# Tuning a minibinder against the zinc uptake regulator ZUR

The target is ZUR from Caenispirillum salinarum: MSSRLRTAGPFPGPDHDHAACVTRGLDAAEARCAEAGARLTPLRKRVLELLLAEGHRAVGAYDLLDRLADTDDGGKRPAPPAVYRALDFLVDQGLAHRLASVNAFIGCAWPDAAHRPQFLICRDCRAVAELDGGGLARNLDAAAEAAGFTLLDAVVEVGGLCPRCRPDETSDPDAASA

The starting binder has 64 residues: GAAAFIDEPIPVRVRPFGAPEWRPLEFVGLRLRSLSEDRLVFSIRPADGSLEFDVVLRLRRRRR

Predicted starting complex, target first:
């Protein structure tokens, strides 16, 4: 039991058992592509696999490019435009999510979620938690309407610090969100 | 624009992305922080927390 994690926050801790998430996400991708008549090309599958292997942590585009280069130790790495097109495909199919606030992506092991995406994101380690609750969505809709916007299709990203990245209670809580 | 917003607690559920189990969480103090053509940013915080969170609504453009 570590004293560095005193308060159970809304963010997840690391999960050492996400091999099932990788298997499930890849199986769901095969099924969804088959139903849609789309092709899960080797590159699309490799990109998704790398995203899922990070578990509950989002992966930056540059980190993803580096990982693709490292795993192909023959100098044959995909061109960045091909990787971005693979990411676009995965997002379009609901197999991955773009997290704009941290310029990163996360693979979806449960692509059947039909709700507007709502995420908690750690700004330090990019750990991601899913939110569910119509109360937040309704309050955001009402506040947007009051500001003169009609929300049609929106992604909710809530940024903060996960329990692992939070300052200890004995530390100076000078960490500020920006 | 700093229009007044929701002061009442906002109950939600939270879980690690990809995990099966939900936990309760309560947010308070939803407030608009900034406004642009394609983005709204709010602040919000856990009811028991001392740190503010940014809520970023990234708006998708309407059909043109």
């Amino acid at each position: 039991m570590s004293s560095r994690l005193r308060t159970a926050g809304p963010f997840p801790g690391p999960d050492h058992d996400h091999a099932a998430c990788v298997t499930r996400g890849l199986d769901a991708a095969e099924a969804r592509c088959a139903e849609a008549g789309a092709r899960l090309t080797p590159l699309r599958k490799r990109v998704l696999e790398l995203l899922l292997a990070e578990g509950h942590r989002a992966v930056g585009a540059y980190d993803l490019l580096d990982r693709l280069a490292d795993t192909d130790d023959g100098g044959k790495r995909p061109a960045p435009p091909a990787v971005y097109r693979a990411l676009d495909f995965l997002v379009d199919q609901g197999l991955a999510h773009r997290l704009a606030s941290v310029n990163a992506f996360i693979g979806c092991a449960w692509p059947d979620a039909a709700h507007r995406p709502q995420f908690l994101i750690c700004r330090d380690c990019r750990a991601v938690a899913e939110l569910d609750g119509g109360g937040l969505a309704r309050n955001l809709d009402a506040a947007a309407e009051a500001a003169g916007f009609t929300l049609l299709d929106a992604v909710v990203e809530v940024g903060g610090l996960c329990p692992r990245c939070r300052p200890d209670e004995t530390s100076d809580p000078d960490a500020a969100s920006a | 624009g700093a229009a007044a917003f929701i002061d009442e607690p906002i109950p939600v559920r939270v879980r690690p992305f990809g995990a099966p189990e939900w936990r309760p969480l309560e947010f308070v103090g939803l407030r608009l922080r900034s406004l642009s053509e394609d983005r709204l940013v709010f602040s919000i915080r856990p009811a028991d927390g001392s740190l503010e969170f940014d809520v970023v609504l990234r708006l998708r453009r309407r059909r043109r």

The site combines two target strand edges, around Val128–Asp132 and Asp153–Gly159, with a helix face that includes Leu136, Leu140 and Ala143. The binder's first and fourth strands pair with those edges, while nonpolar side chains cover the helix.

All structures and binding effects here come from prediction, with no laboratory testing. Each candidate mutates the best binder so far, called the reference, which is initially the starting design.

## 1. Positions 51 and 54

Glutamine goes in place of binder Leu51, which grazes target Leu161 and Arg166, and glutamate in place of Asp54, which forms a salt bridge with target Arg123. Predicted binding is greatly improved, and this candidate becomes the reference.

Gln51 hydrogen-bonds to the backbone of target Leu161. Glu54 loses the salt bridge but retains a backbone bond to target Gly159. The new polar contact may help, though neither mutation is tested alone.

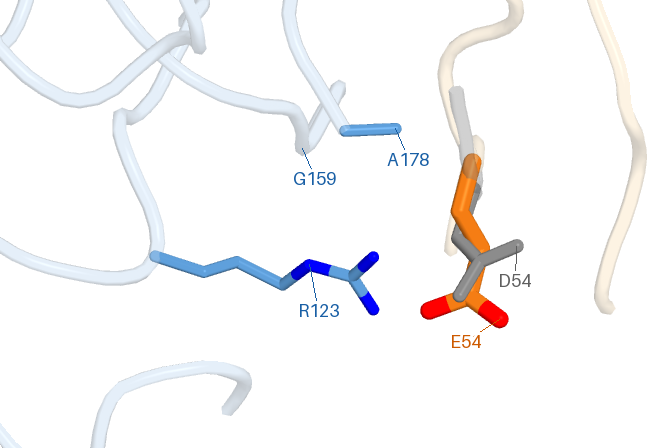
Glutamate in place of Asp54 near target Arg123 and Gly159, with the old side chain gray, the new one orange and target residues blue. Dashes in these pictures mark polar contacts in a single prediction; the discussion ignores those that don't recur across predictions.

## 2. Positions 51, 54 and 58

This candidate has leucine in place of Gln51 and aspartate in place of Glu54, giving up the residues bonded to target Leu161 and Gly159. Threonine goes in place of Arg58, which brushes target Ala100. Predicted affinity is lower, so the reference stays.

Asp54 keeps the Gly159 bond and regains the Arg123 salt bridge, and Thr58 pairs with the backbone of target Val155. Evidently these do not offset the other changes.

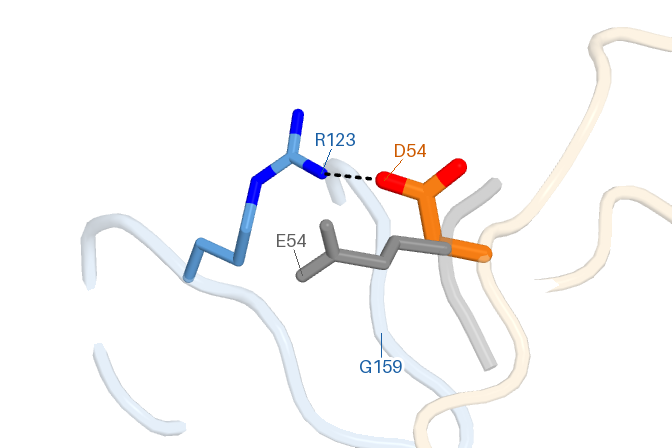
Aspartate in place of Glu54, with target Arg123 and Gly159.

## 3. Positions 5 and 30

Methionine goes in place of Phe5, now without a stable contact, and valine in place of Leu30, which rests on target Asn139 and Leu140. Predicted binding is sharply reduced.

No reliable binding mode emerges. Valine may be too short to reach the helix, but Met5 could also contribute.

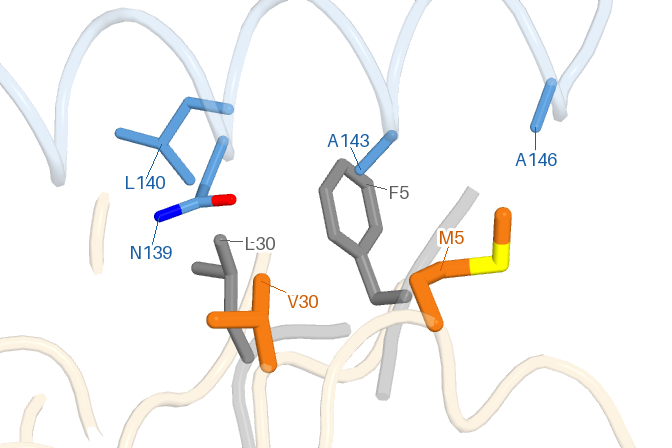
Valine in place of Leu30 and methionine in place of Phe5, with target Asn139, Leu140 and Ala143.

## 4. Positions 5, 15 and 54

Here valine stands in place of Phe5, and asparagine in place of both Arg15 and Glu54. Arg15 lies against target Trp110 and forms a salt bridge with Glu130; Glu54 pairs with target Gly159. Predicted affinity is much lower.

Both asparagines preserve the backbone bonds, and Val5 finds no lasting partner. The loss of arginine's reach and charge is a plausible cause.

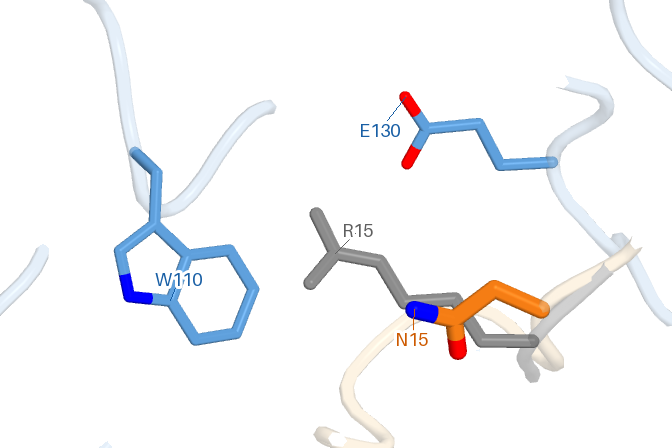
Asparagine in place of Arg15, with target Trp110 and Glu130.

## 5. Positions 17, 19 and 27

The mutations are valine in place of Phe17, methionine in place of Ala19 and leucine in place of Phe27. Phe17 nestles among target His56, Ile106, Gly107, Cys108, Phe119 and Val128. Ala19 skims target His16 and Trp110, and Phe27 meets Leu131. Predicted binding is reduced.

Val17 keeps part of its pocket and Met19 reaches target His56, but Leu27 leaves Leu131. Thinner nonpolar packing may be responsible.

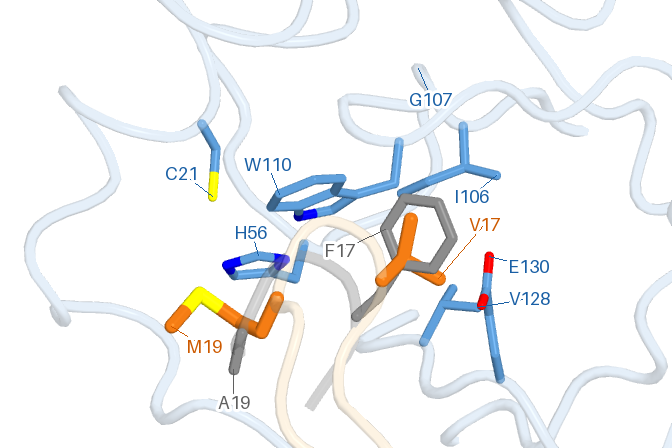
Valine in place of Phe17 and methionine in place of Ala19, with target His56, Ile106, Trp110 and Val128.

## 6. Positions 51 and 58

Serine goes in place of Gln51, the partner of target Leu161, and phenylalanine in place of Arg58, which lightly touches target Ala100, Ala154 and Val155. Predicted binding is essentially unchanged, and neither mutation is kept.

Ser51 makes no persistent contact, whereas Phe58 lies against target Ala100, Ser101 and Glu157. A loss and a gain may cancel.

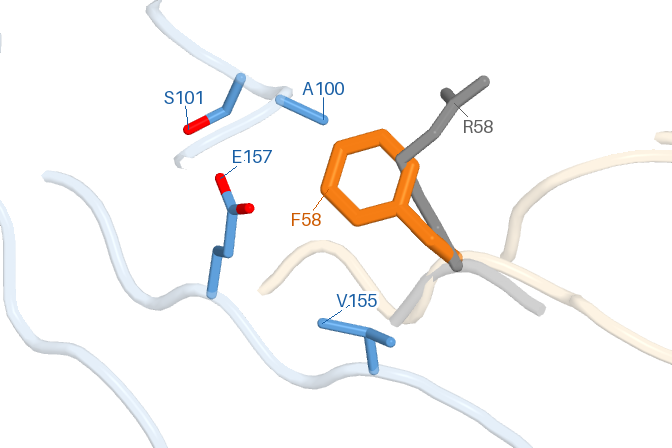
Phenylalanine in place of Arg58, with target Ala100, Ser101, Val155 and Glu157.

## 7. Positions 10 and 19

This candidate carries threonine in place of Ile10, which sits on target Gly135, Leu136 and Asn139, and glycine in place of the loosely contacting Ala19. Predicted affinity is far lower.

The binder's placement becomes uncertain. Threonine brings a hydroxyl to a largely nonpolar contact, and glycine may loosen the loop; either could matter.

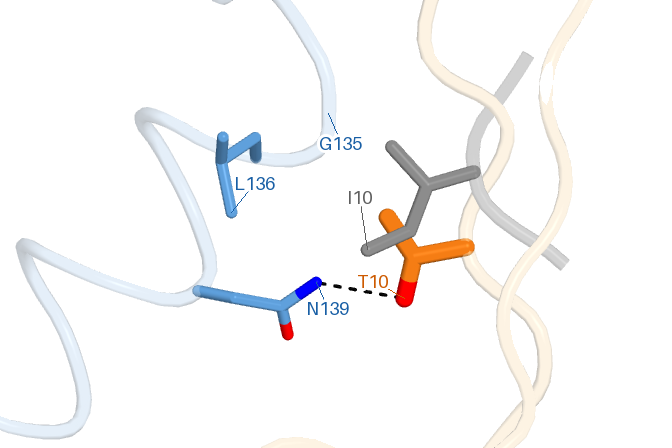
Threonine in place of Ile10, with target Gly135, Leu136 and Asn139.

## 8. Positions 12, 37 and 54

Asparagine goes in place of Val12, alanine in place of Glu37 and aspartate in place of Glu54. Val12 grazes target Leu131, Asp132 and Leu136, Glu37 brushes Phe149, and Glu54 pairs with Gly159. The result is strongly reduced predicted binding.

No dependable complex is obtained, and such light contacts explain little. Asparagine favors strands less than valine does, so it might unsettle the binder itself.

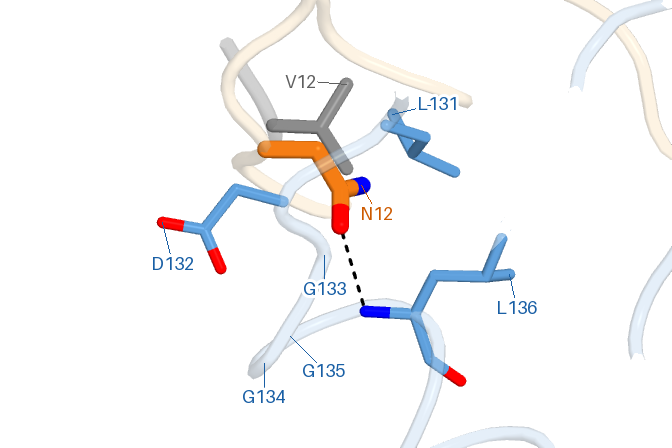
Asparagine in place of Val12, with target Leu131, Asp132 and Leu136.

## 9. Positions 18 and 53

Tyrosine goes in place of Gly18, whose backbone bonds to target His16, and valine in place of Phe53, which contacts target Phe11, Leu120, Val158 and Gly159. Predicted affinity comes out much lower.

The binding mode is unresolved. Tyrosine may strain a loop suited to glycine, while valine would fill much less space than the ring.

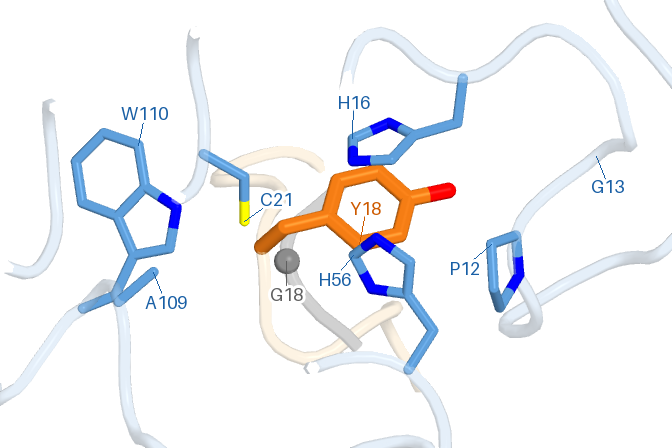
Tyrosine in place of Gly18, with target His16, His56 and Trp110.

## 10. Positions 35 and 53

Next comes arginine in place of Leu35, which lies on target Ala147 and Phe149, with isoleucine in place of Phe53, the ring beside target Phe11, Leu120 and Val158. Predicted binding is reduced by a wide margin.

Arg35 still touches Phe149 and bonds to the Ala147 backbone. Ile53 retains only Val158, and binder Gln51 loses its hydrogen bond. Charge on a nonpolar patch or a poor fit for isoleucine could be the cause.

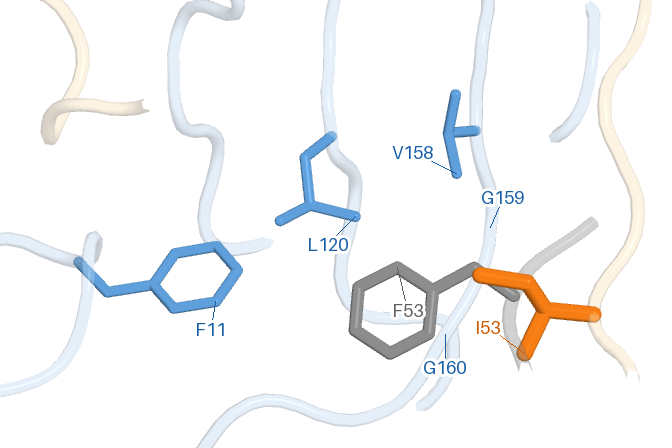
Isoleucine in place of Phe53, with target Phe11, Leu120 and Val158.

## 11. Positions 30 and 59

The candidate has tyrosine in place of Leu30, over target Asn139 and Leu140, and isoleucine in place of Leu59, against target Leu151. Far lower affinity is predicted.

Its position on the target is unreliable. Tyrosine may crowd the helix, which would suggest that leucine's size suits position 30, but Ile59 clouds that reading.

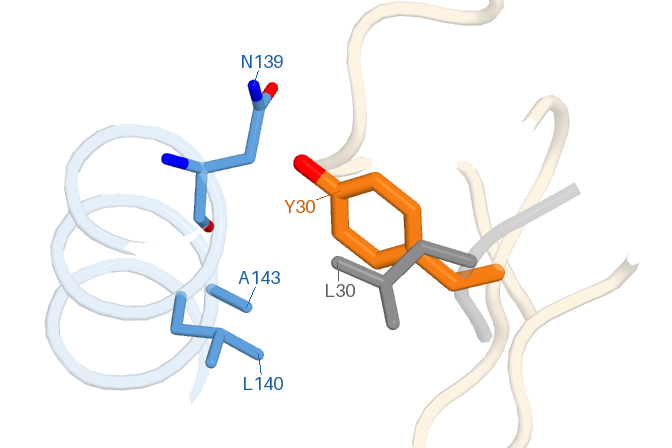
Tyrosine in place of Leu30, with target Asn139, Leu140 and Ala143.

## 12. Positions 5 and 10

Alanine goes in place of Phe5, which has no regular partner, and arginine in place of Ile10, on target Gly135, Leu136 and Asn139. Predicted binding is heavily reduced.

There is no trustworthy arrangement to inspect. A long, charged side chain probably fits this close helix contact poorly, though losing Phe5 may also count.

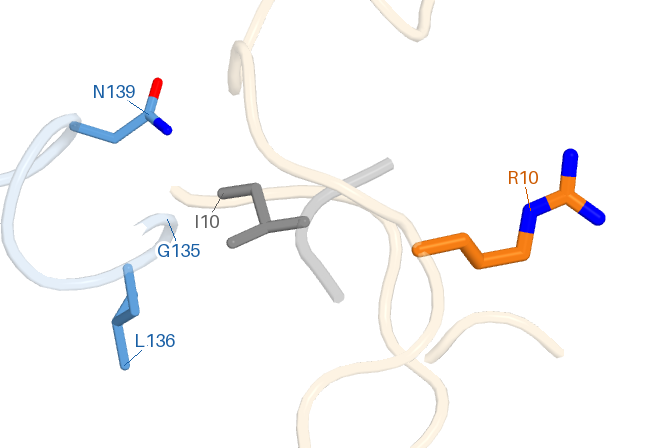
Arginine in place of Ile10, overlaid on the reference pose, with target Gly135, Leu136 and Asn139.

## 13. Positions 13 and 55

Histidine goes in place of both Arg13, which makes a salt bridge and backbone bond with target Asp132, and Val55, which touches target Leu140 and Val158. Predicted affinity is substantially lower.

The complex cannot be placed with confidence. Mostly neutral histidine is probably a weak partner for aspartate and too polar for the surface under position 55.

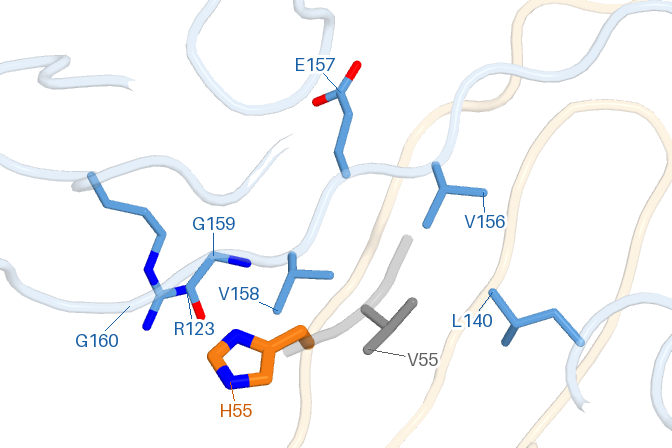
Histidine in place of Val55, overlaid on the reference pose, with target Leu140, Val156 and Val158.

## 14. Positions 10, 13 and 18

This candidate puts leucine in place of Ile10, valine in place of Arg13 and tyrosine in place of Gly18. The original residues meet the target's helix, Asp132 and His16, respectively. Predicted binding is greatly reduced.

Again the placement is doubtful. Valine cannot form the salt bridge, but the reshaped helix contact and bulkier loop are also suspects.

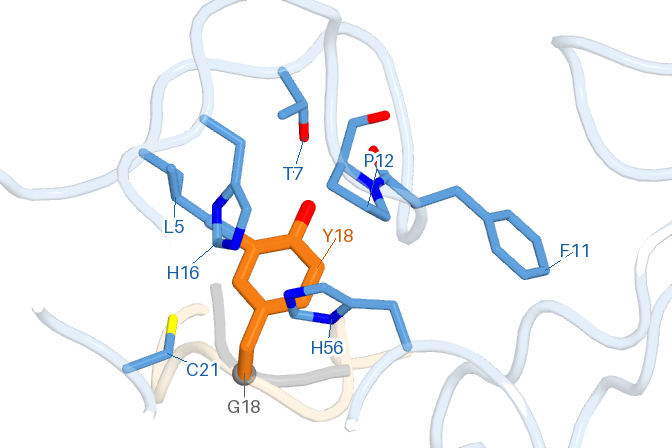
Tyrosine in place of Gly18, with target Phe11, Pro12 and His16.

## 15. Positions 15 and 19

Valine goes in place of Arg15, the partner of target Trp110 and Glu130, and glutamine in place of Ala19, which skims target His16 and Trp110. Predicted affinity is much lower.

No convincing binding mode appears. As in candidate 4, removing the charge opposite Glu130 is a likely factor, although never isolated.

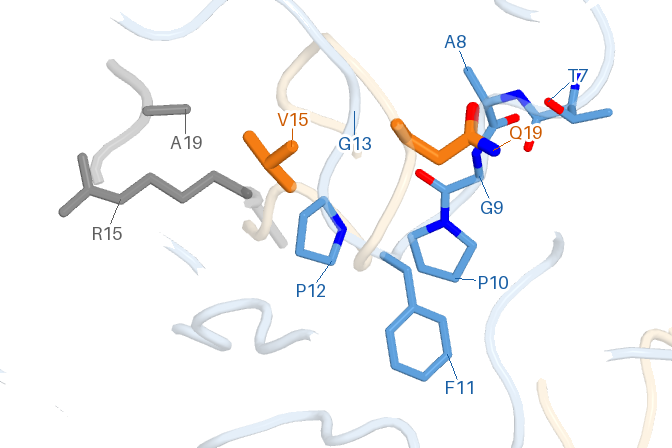
Valine in place of Arg15 and glutamine in place of Ala19, overlaid on the reference pose, with target residues Thr7 to Gly13.

## 16. Positions 17 and 56

Leucine goes in place of Phe17, in the pocket around target Ile106 and Val128, and isoleucine in place of Val56, whose backbone pairs with target Glu157. Predicted binding is improved, making this the new reference.

Leu17 contacts target His56, Ile106, Val128 and Glu130, and its backbone bonds to His56 and Val128. Ile56 only grazes Glu157, while binder Leu57 gains contact with target Leu140. Leucine may fit the pocket more comfortably, but the mutations share the credit.

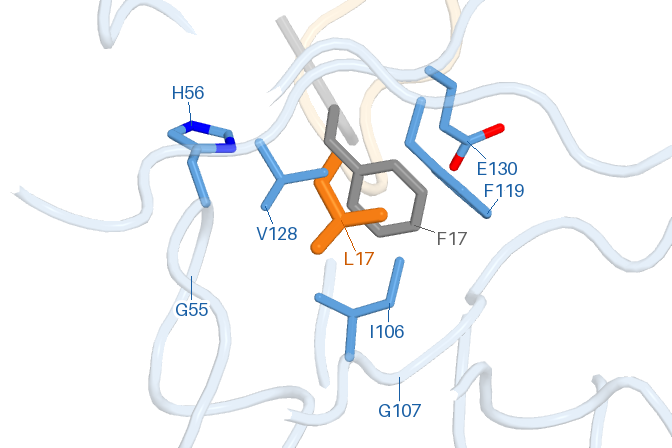
Leucine in place of Phe17, with target His56, Ile106, Val128 and Glu130.

## 17. Positions 53, 57 and 58

Leucine goes in place of Phe53, which contacts target Phe11, Leu120 and Val158–Gly160. Phenylalanine goes in place of both Leu57, on target Leu140, and Arg58, on target Ala100. Predicted affinity is higher, and all three mutations enter the reference.

Leu53 meets target Pro10 and Val158, so a ring appears dispensable there. Phe57 spans target Leu140, Asp141, Ala144, Leu151, Ala154 and Val156, while Phe58 covers Ala100, Ser101 and Glu157. Fuller packing between the target's helix and strand is a likely contributor.

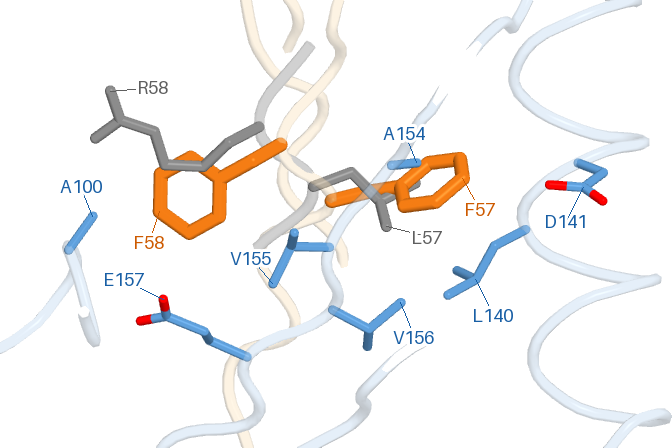
Phenylalanine in place of Leu57 and Arg58, with target Ala100, Leu140, Val156 and Glu157.

## 18. Positions 35 and 40

Isoleucine goes in place of Leu35, on target Phe149, and glutamate in place of Leu40, on target Ala143, Ala144 and Phe149. Predicted binding is reduced, and the reference stands.

Ile35 loses stable contact and Glu40 merely brushes target Leu140. Together they probably uncover a nonpolar patch that offers glutamate no charged partner.

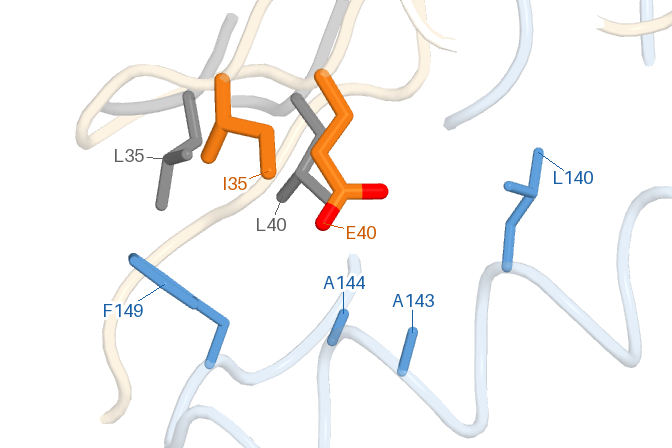
Glutamate in place of Leu40 and isoleucine in place of Leu35, with target Leu140, Ala143, Ala144 and Phe149.

## What this target wants

Candidate 17 is the best overall, with far higher predicted affinity than the start and a confidently modelled interface. It carries Leu17, Gln51, Leu53, Glu54, Ile56, Phe57 and Phe58.

Its sequence is: GAAAFIDEPIPVRVRPLGAPEWRPLEFVGLRLRSLSEDRLVFSIRPADGSQELEVIFFLRRRRR

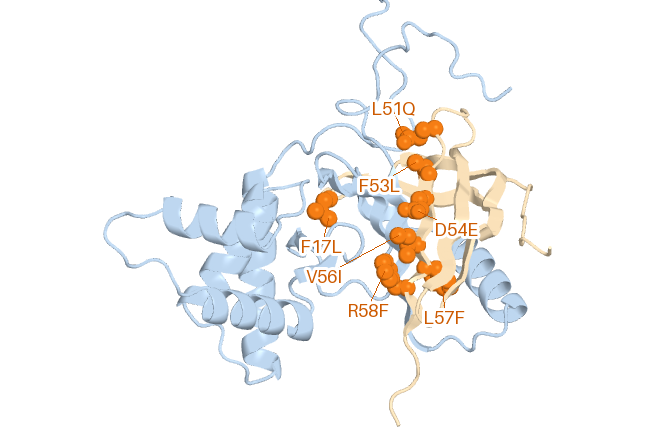
The final complex, with the target pale blue, the binder pale orange and side chains that differ from the start as orange spheres.

The predictions favor a binder that pairs with both target strand edges and packs nonpolar side chains over the helix. On one edge, binder Arg13 and Arg15 complement target Asp132 and Glu130, with Leu17 in the adjacent pocket. On the other, the preferred combination has Leu53, Val55, Phe57 and Phe58, with Gln51 bonding to the target's backbone. Binder Ile10, Leu30, Leu35 and Leu40 cover the helix and target Phe149.

The predictions disfavor polar or charged replacements at these nonpolar contacts, loss of either arginine, tyrosine at binder position 18, resizing Leu30, and valine or isoleucine at position 53. Because every candidate combines mutations, each single-position preference remains an inference.